Mutating a minibinder against a protein-tyrosine-phosphatase

The target is a protein-tyrosine-phosphatase from Gammaproteobacteria.

Target sequence: MAIISLNYRRVSALFSNILICCVGNICRSPMAEALFRQQAATQLNEKTQILSAGTQGLIGHAPDPKAIALMAEHNLDISGYGGTKLNTELAHWAHIILVMETSQKQVVEQRYPTTRGKVFRLLEDERQDIPDPYRQDIEAFKSALILIEQGVEQWVGKLR

Starting binder sequence: MSEEKKERIIEIIEEFIKDQDYLEKEMKKALKEGDDEEFEDLALRSLRQIVVFFMLLEAVLKK

Predicted complex (target, then binder):
Amino acid sequence: MAIISLNYRRVSALFSNILICCVGNICRSPMAEALFRQQAATQLNEKTQILSAGTQGLIGHAPDPKAIALMAEHNLDISGYGGTKLNTELAHWAHIILVMETSQKQVVEQRYPTTRGKVFRLLEDERQDIPDPYRQDIEAFKSALILIEQGVEQWVGKLR
Amino acid sequence: MSEEKKERIIEIIEEFIKDQDYLEKEMKKALKEGDDEEFEDLALRSLRQIVVFFMLLEAVLKK
């Protein structure tokens, strides 16, 4: 019964529009978007939409080659992603915004007042930032990916 | 319960109160302006904040 299904999945219906943010939208948030979308497909409401953007997003730029390589190891192709810059429309569209660092939460909330109260760190439960691996080696990207995977799993679990 | 957990609980409550106070102000403004769509959007935002508040508290208390 559709009504019973909606009542059972009440939480995920409230949070259909999920926005994941970092600075450039080329290293951290593309990996987080792909992983979140993968887990959401089996665990969250079908209407769930996951996007990513950057507070200083590189519009139209592909993800960092190291991010593409790591996602390919997870059977996820992000090579066709194009960077997006956070803007008023995306800020309003999002029901929840997941950021990599505490400083990004502050910047987003200050620039976009409509986001107050819906911006959280991806590792909010750990009160932890996910460092930017930009211009660093593959080990820095792997370290960030471990933290990203943990945060994605935790938020998908909360939203189920 | 550790001092770290106690401090986290207080932080979650303080952020929740601050964010709800902001939404209350915006809802009063929307009501004054007769902006029914904005009022309803703000009410849903408030509900989402309440749900996340419970999720964050549950995470602390479950550990």
């Amino acid at each position: 019964m559709a009504i019973i299904s909606l009542n059972y999945r009440r939480v995920s219906a409230l949070f259909s529009n999920i926005l994941i943010c970092c600075v450039g939208n080329i290293c951290r948030s593309p990996m987080a978007e792909a992983l979140f979308r993968q887990q959401a497909a089996t665990q969250l409401n079908e209407k769930t939409q996951i996007l990513s953007a950057g507070t200083q997003g590189l519009i139209g730029h592909a993800p960092d080659p190291k991010a593409i390589a790591l996602m390919a190891e997870h059977n996820l192709d992000i090579s066709g992603y194009g960077g997006t810059k956070l803007n008023t429309e995306l800020a309003h569209w999002a029901h929840i915004i997941l950021v990599m660092e505490t400083s990004q939460k502050q910047v987003v909330e200050q620039r976009y007042p409509t986001t107050r109260g819906k911006v959280f760190r991806l590792l909010e439960d750990e009160r932890q930032d996910i460092p930017d691996p930009y211009r660093q080696d593959i080990e820095a990207f792997k370290s960030a990916l471990i933290l990203i995977e943990q945060g994605v799993e935790q938020w998908v679990g909360k939203l189920r | 319960m550790s001092e770290e957990k106690k401090e986290r609980i207080i932080e979650i409550i303080e952020e929740f109160i601050k964010d709800q106070d902001y939404l209350e102000k915006e809802m009063k403004k929307a009501l004054k302006e007769g902006d029914d769509e904005e009022f309803e959007d703000l009410a849903l935002r408030s509900l989402r904040q309440i749900v996340v508040f419970f999720m964050l508290l549950e995470a602390v208390l479950k550990k």

Every structure and outcome here comes from computation, so the verdicts reflect predicted interfaces rather than measured affinities.

1. What happens when the binder takes Glu15Ser in its first helix and Arg45Lys in its second? The calculation sees little difference, and the starting sequence remains the working design. Glu15 only grazes the target's Lys105, and serine finds no lasting partner. Lys45 keeps the arginine's hydrogen bond to the backbone of target Thr114, while giving up both its packing against that residue and its closeness to the like-charged Lys118. The small loss and the relief may offset each other.

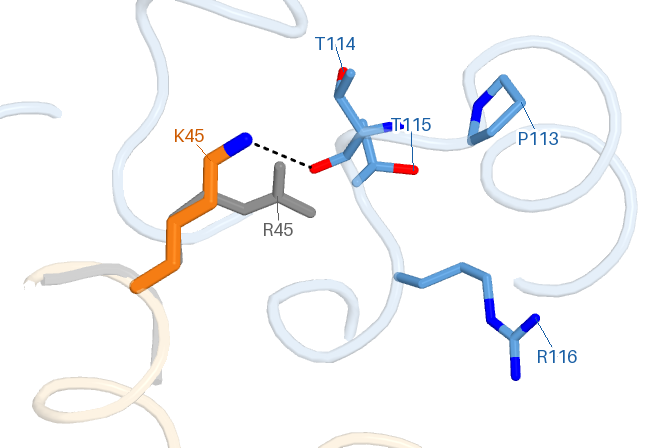
Arg45Lys is shown near target Pro113, Thr114, Thr115 and Arg116, with the old side chain in gray, the new one in orange and target residues in blue. Dashes in these pictures mark polar contacts in a single prediction; the description keeps to bonds found in a majority of the models.

2. How does the binder fare with Glu11Pro in the first helix and Lys63His at its tail? This variant underperforms in silico and is set aside. Glu11 forms a salt bridge with the target's Arg127, which proline barely reaches, and the binder's Arg8 loses its bonds to target Glu124. His63 gives up only a faint contact with target Glu126. Position 11 is the likelier cause, since proline both removes the charge and tends to disturb a helix.

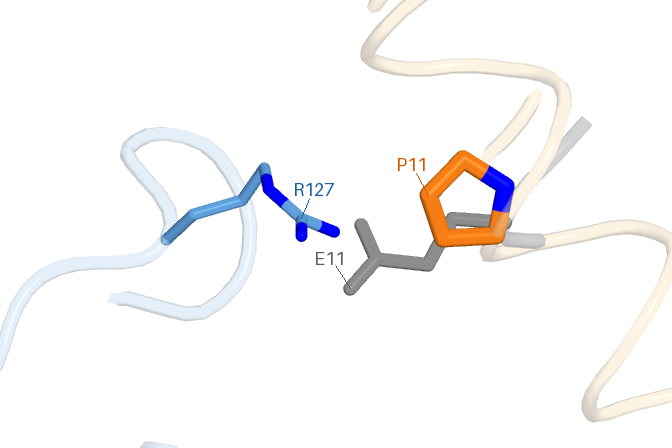
Glu11Pro is shown with target Arg127.

3. What if Glu11Gln is paired with Val51Pro, in the second helix? Affinity is expected to fall sharply, so the working design stands. The binder shifts to a different pose: position 11 leaves the target's Arg127 and merely brushes Glu89, and position 51 loses its hold on target Phe15. A missing salt bridge and a proline within an interface helix could each contribute.

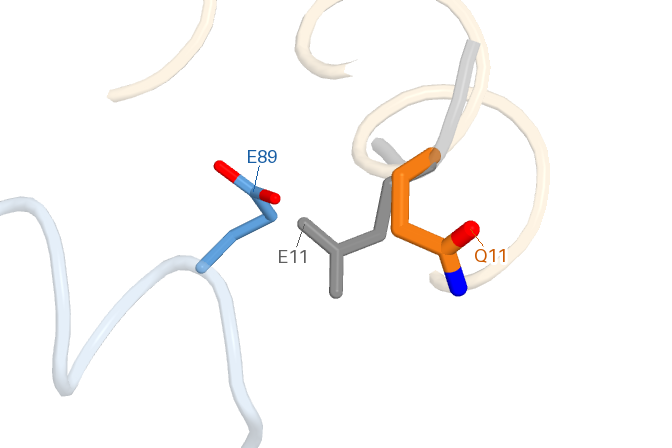
Glu11Gln is shown with target Glu89, with the old binder superimposed on the new pose.

4. Is there room for two tyrosines on the second helix, Arg48Tyr and Val51Tyr? The calculation strongly disfavors the pair and cannot place the binder reliably. In the working design, Arg48 lies against the target's Leu14, Phe15 and His95, hydrogen bonding to His95 and the Leu14 backbone, while Val51 also rests on Phe15. Rigid rings may fit poorly where a flexible arginine and a compact valine sit, though without a dependable model this is conjecture.

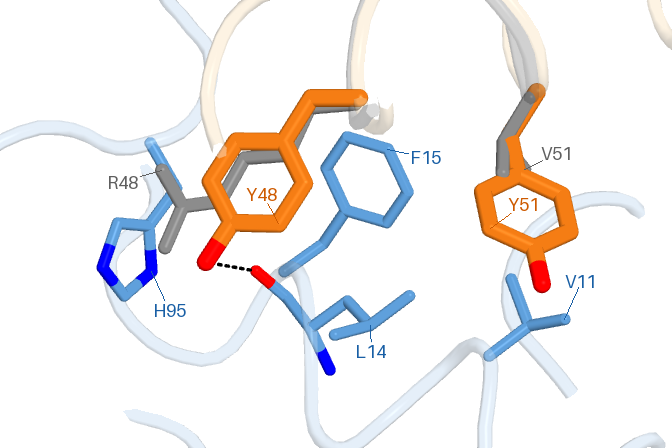
Arg48Tyr and Val51Tyr are shown with target Val11, Leu14, Phe15 and His95.

5. What about Glu4Lys, near the binder's start, together with Arg48Ala? The variant does far worse in silico, with no trustworthy binding mode, and is dropped. Glu4 has only a marginal contact with the target's Arg127, although lysine might be repelled there. Alanine at 48 looks like the larger sacrifice, since a methyl group can supply neither arginine's reach across target Leu14, Phe15 and His95 nor its side-chain hydrogen bonds.

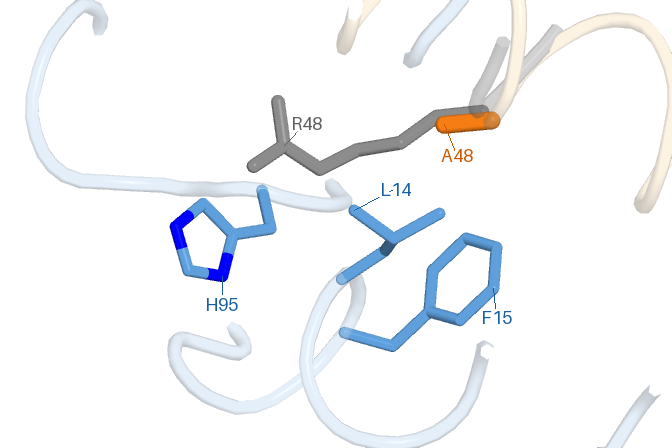
Arg48Ala is shown with target Leu14, Phe15 and His95.

6. Do Leu47Ile and Met55Gln, both in the second helix, make a difference? Predicted affinity hardly moves, and neither is kept. Isoleucine meets the target's Leu14 as leucine does, and glutamine lies along target Lys158 as methionine does. A lysine has a greasy stem and a charged tip, which may explain why it accepts either neighbor. New contacts elsewhere, including binder Val52 against target Trp155, bring no clear benefit.

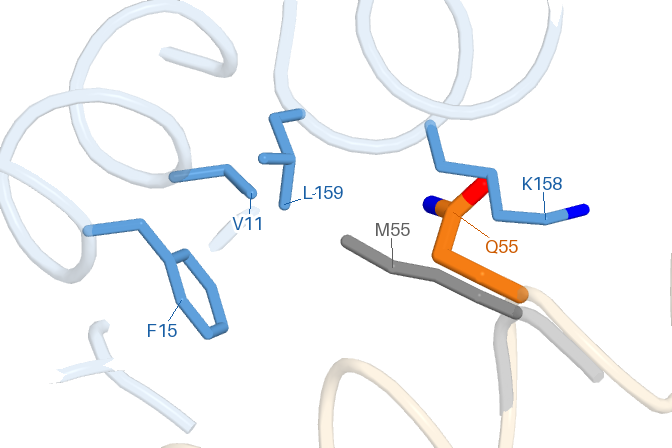
Met55Gln is shown with target Val11, Phe15, Lys158 and Leu159.

7. How does the first helix respond to Arg8Glu and Glu11Asp? The result is about level in silico, leaving the working design unchanged. Asp11, though shorter, preserves the salt bridge to the target's Arg127. Glu8 still leans on Arg127 but loses the salt bridge and backbone hydrogen bond to target Glu124. It also removes a positive charge from beside target Arg121 and Arg127, so an attraction and a repulsion may be disappearing together.

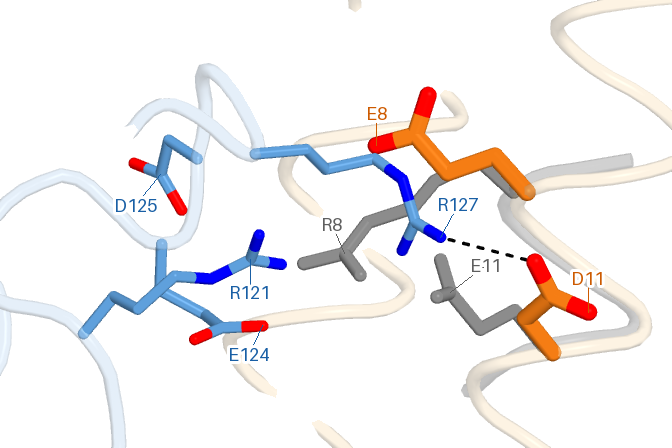
Arg8Glu and Glu11Asp are shown with target Arg121, Glu124, Asp125 and Arg127.

8. What comes of combining Lys18Trp, in the first helix, with Arg48Ala? This pairing is expected to reduce affinity greatly and is discarded, as no convincing complex emerges. Lys18 scarcely reaches the target's Arg116, so it has little to lose, although tryptophan's bulk could cause trouble of its own. Arg48Ala has now fared badly with two different companions, which points to the loss of its contacts with target Leu14, Phe15 and His95.

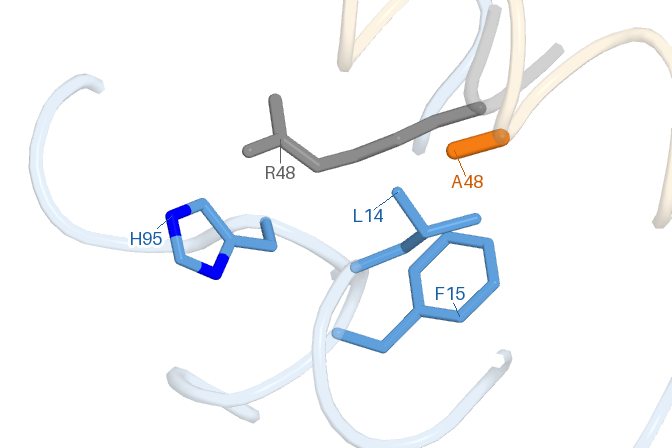
Arg48Ala is shown beside target Leu14, Phe15 and His95.

9. Where do Leu44Met and Gln49Ser, in the second helix, take the design? They are expected to enhance affinity, and this variant becomes the working design. Leu44 has no stable partner, and methionine just reaches the target's Leu14. Gln49 hydrogen bonds to the backbone of target Arg116 and presses against Gly117, whereas serine only skims Gly117. These contacts do not explain the gain. A smaller residue at 49 might let the helix settle against that target loop, but neither mutation is tested alone.

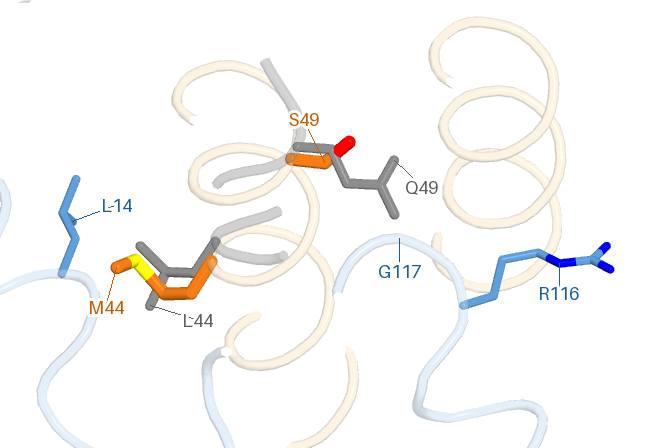
Gln49Ser and Leu44Met are shown with target Leu14, Arg116 and Gly117.

10. What do Phe54Tyr and Leu56Tyr do to the second helix? They underperform badly in silico, yielding no reliable pose, and are not adopted. Phe54 has no steady contact with the target, while Leu56 nestles against target Phe120 and Glu124. Replacing that leucine with a larger, more polar ring plausibly crowds the site, though the added hydroxyl at 54 cannot be ruled out.

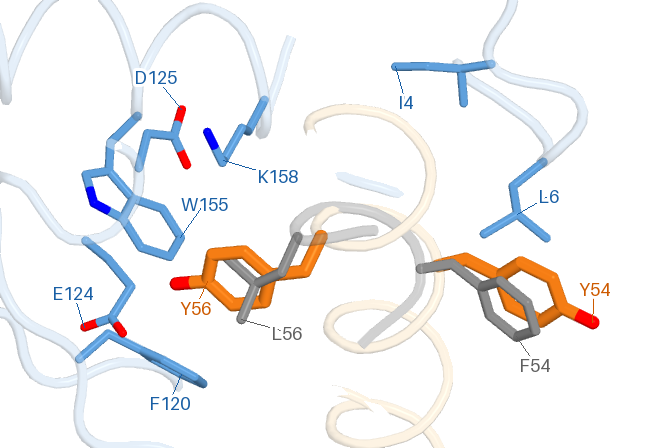
Leu56Tyr and Phe54Tyr are shown with target Ile4, Leu6, Phe120, Glu124, Asp125, Trp155 and Lys158.

11. And Arg45Gln with Phe53Tyr, on the same helix? The calculation favors this variant, which becomes the working design, now carrying Leu44Met and Gln49Ser as well. Gln45 retains the arginine's hydrogen bonds to the backbone of target Thr114 and Arg116, and its packing moves from Thr114 to Lys118. A neutral amide plausibly suits this positively charged stretch. Tyr53 reaches target Phe120, which the phenylalanine does not steadily do. The binder's Asp19 also gains a salt bridge to target Arg116, and its Ser49 a hydrogen bond to the Gly117 backbone. The credit cannot be divided between the two mutations.

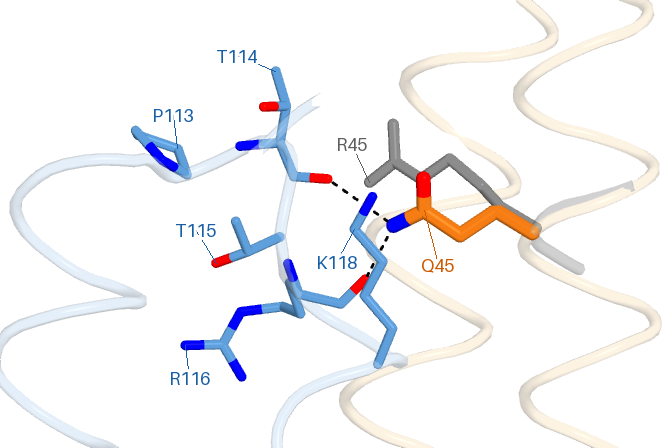
Arg45Gln is shown with target Pro113, Thr114, Thr115, Arg116 and Lys118.

12. What is the effect of Tyr22Phe in the first helix and Asp41Tyr in the second? The variant performs much like the working design in silico and is not kept. Phe22 loses the hydrogen bond to the backbone of target Pro113, but stays against Pro113 and Arg116 and adds Thr114. Asp41 hardly meets the target's His92, whereas tyrosine rests on it and hydrogen bonds to its backbone and to target Lys118. A gain at one site could be masking a loss at the other.

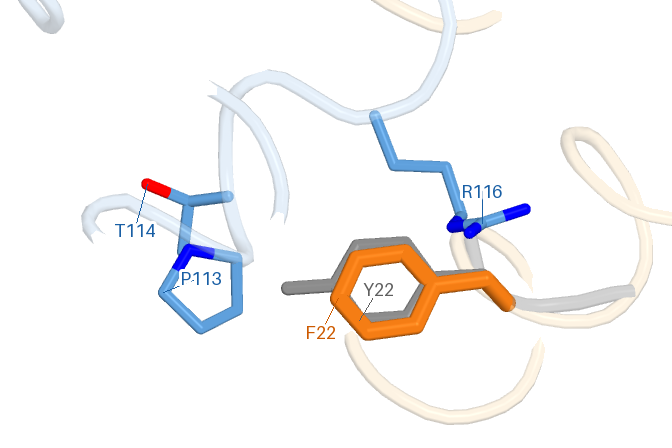
Tyr22Phe is shown with target Pro113, Thr114 and Arg116.

13. Suppose Asp41Tyr comes with Met55Leu instead? Again no real change in affinity is expected, and the working design stays. Tyr41 makes the same new contacts with the target's His92 and Lys118, and Leu55 takes over methionine's place against target Lys158. Extra hydrogen bonds need not be a net gain, perhaps because those polar groups must give up bonds to water to form them.

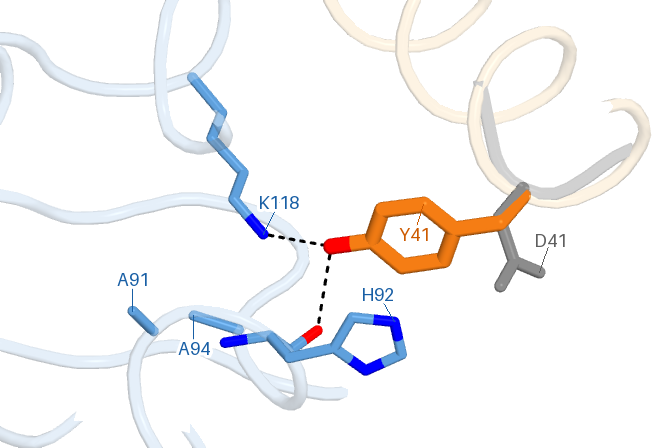
Asp41Tyr is shown with target Ala91, His92, Ala94 and Lys118.

14. What, then, of Tyr22Phe with Met55Leu? The calculation has no clear preference, so neither is carried forward. Phe22 again trades its bond to the target's Pro113 backbone for contact with Thr114, and Leu55 remains against target Lys158. With all three pairings level, the simplest reading is that Tyr22Phe, Asp41Tyr and Met55Leu are each close to neutral. At position 22, the hydroxyl appears dispensable.

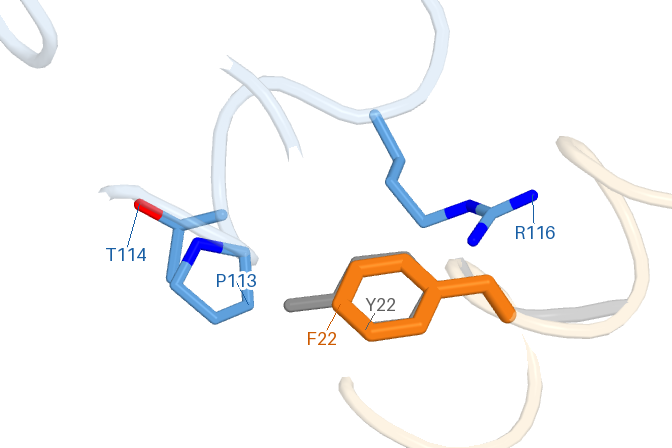
Tyr22Phe is shown beside target Pro113, Thr114 and Arg116.

15. How do two hydrophobic mutations, Glu11Leu and Ser49Phe, play out? A large drop in affinity is predicted, and the variant is rejected. Leu11 cannot form the salt bridge to the target's Arg127. Phe49 touches target Gly117 and Phe120 but forfeits serine's hydrogen bond to the Gly117 backbone. The binder's Asp19 and Gln45 also lose their packing against target Arg116 and Lys118, suggesting that the ring may prop the binder away from this loop. Either mutation could account for much of the loss.

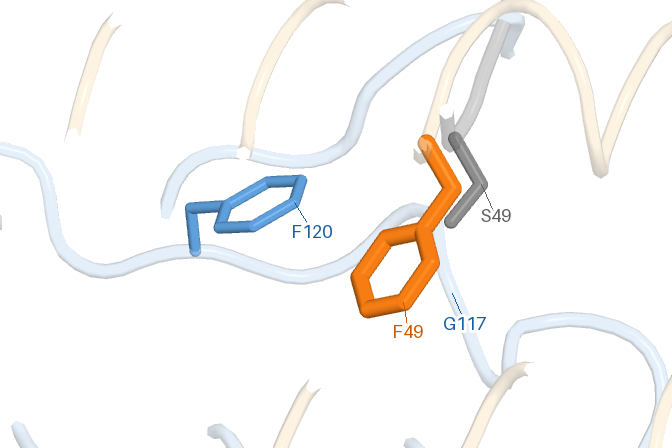
Ser49Phe is shown with target Gly117 and Phe120.

16. How do Tyr22His and Leu56Gln compare with the working design? The pair is disfavored by the calculation and left behind. His22 reproduces tyrosine's contacts with the target's Pro113 and Arg116, including the backbone hydrogen bond, although binder Asp19 no longer lies against Arg116. Gln56 keeps target Phe120 but loses Glu124. Suspicion falls more on position 56, where a polar amide is probably a poorer partner than leucine for an aromatic ring.

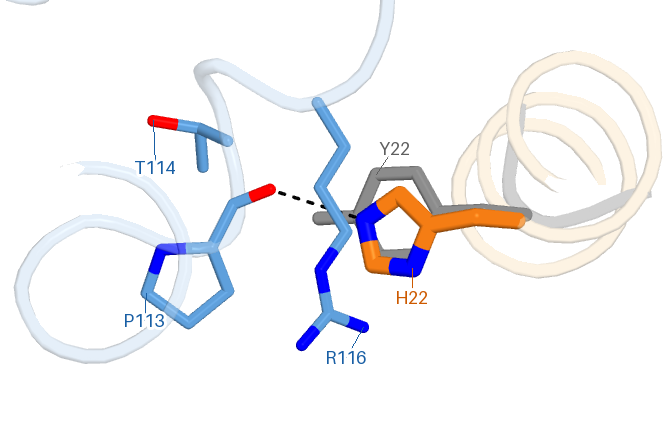
Tyr22His is shown with target Pro113, Thr114 and Arg116.

17. What happens with methionine in both helices, through Leu23Met and Arg48Met? This variant underperforms in silico, and the working design is retained. Position 23 makes only glancing contact with the target's Arg116, and with Gly117 too once mutated. Met48 still covers target Leu14, Phe15 and His95 but loses the hydrogen bonds, and new contacts from binder Val51 and Met55 to target Val11 and Tyr8 do not compensate. The loss is milder than in the variants with alanine or tyrosine at 48, suggesting that arginine's flexible stem and polar tip both contribute.

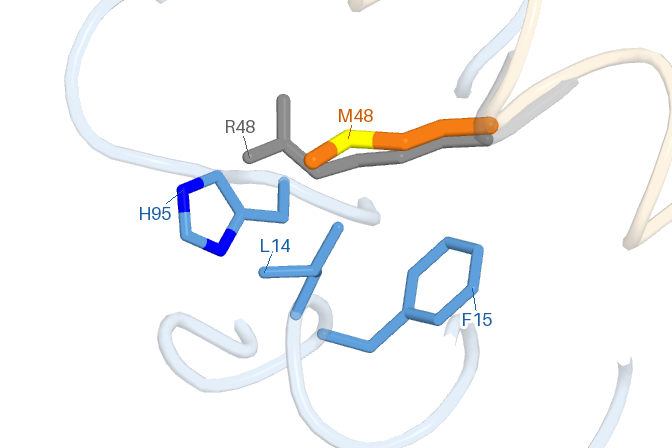
Arg48Met is shown with target Leu14, Phe15 and His95.

The best design overall is variant 11, which carries Leu44Met, Arg45Gln, Gln49Ser and Phe53Tyr. It far outperforms the starting binder in silico, and its interface is predicted with confidence.

Final binder sequence: MSEEKKERIIEIIEEFIKDQDYLEKEMKKALKEGDDEEFEDLAMQSLRSIVVYFMLLEAVLKK

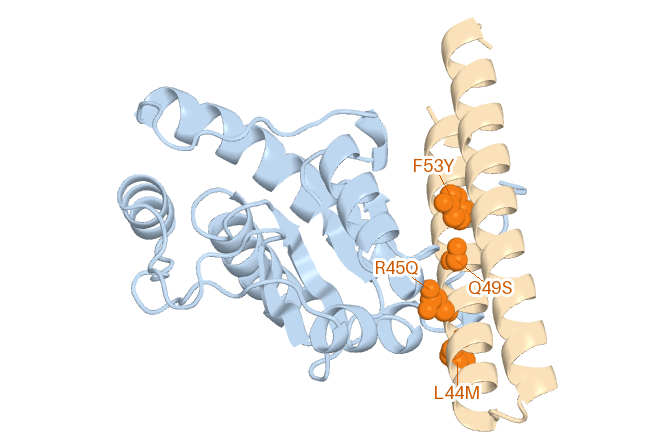
The whole final complex is shown with the target in pale blue, the binder in pale orange and the side chains that differ from the start as orange spheres.

What does this target want from a binder? The predictions favor a second helix that lays hydrophobic side chains across the target's Leu14, Phe15 and Phe120: leucine or isoleucine at 47, valines at 51 and 52, and leucine at 56. Among them, position 48 is best served by arginine, which combines packing with hydrogen bonds to target His95 and the Leu14 backbone. Facing the target's positively charged stretch from Thr114 to Lys118, the calculation favors neutral hydrogen-bonding residues, glutamine at 45 and a small serine at 49. These arrive with Tyr53, against target Phe120, and Met44, so their separate shares are unknown.

On the first helix, the predictions favor an acid at 11 for target Arg127, and the final model pairs Asp19 with target Arg116 and sets an aromatic ring at 22 against Pro113. Positions 8, 41 and 55 appear tolerant of the replacements tried. The changes to avoid, each judged only in combination with another, are replacing Arg48, removing the charge at 11, putting proline in either helix, adding a bulky ring at 49, 51 or 56, and making position 56 polar.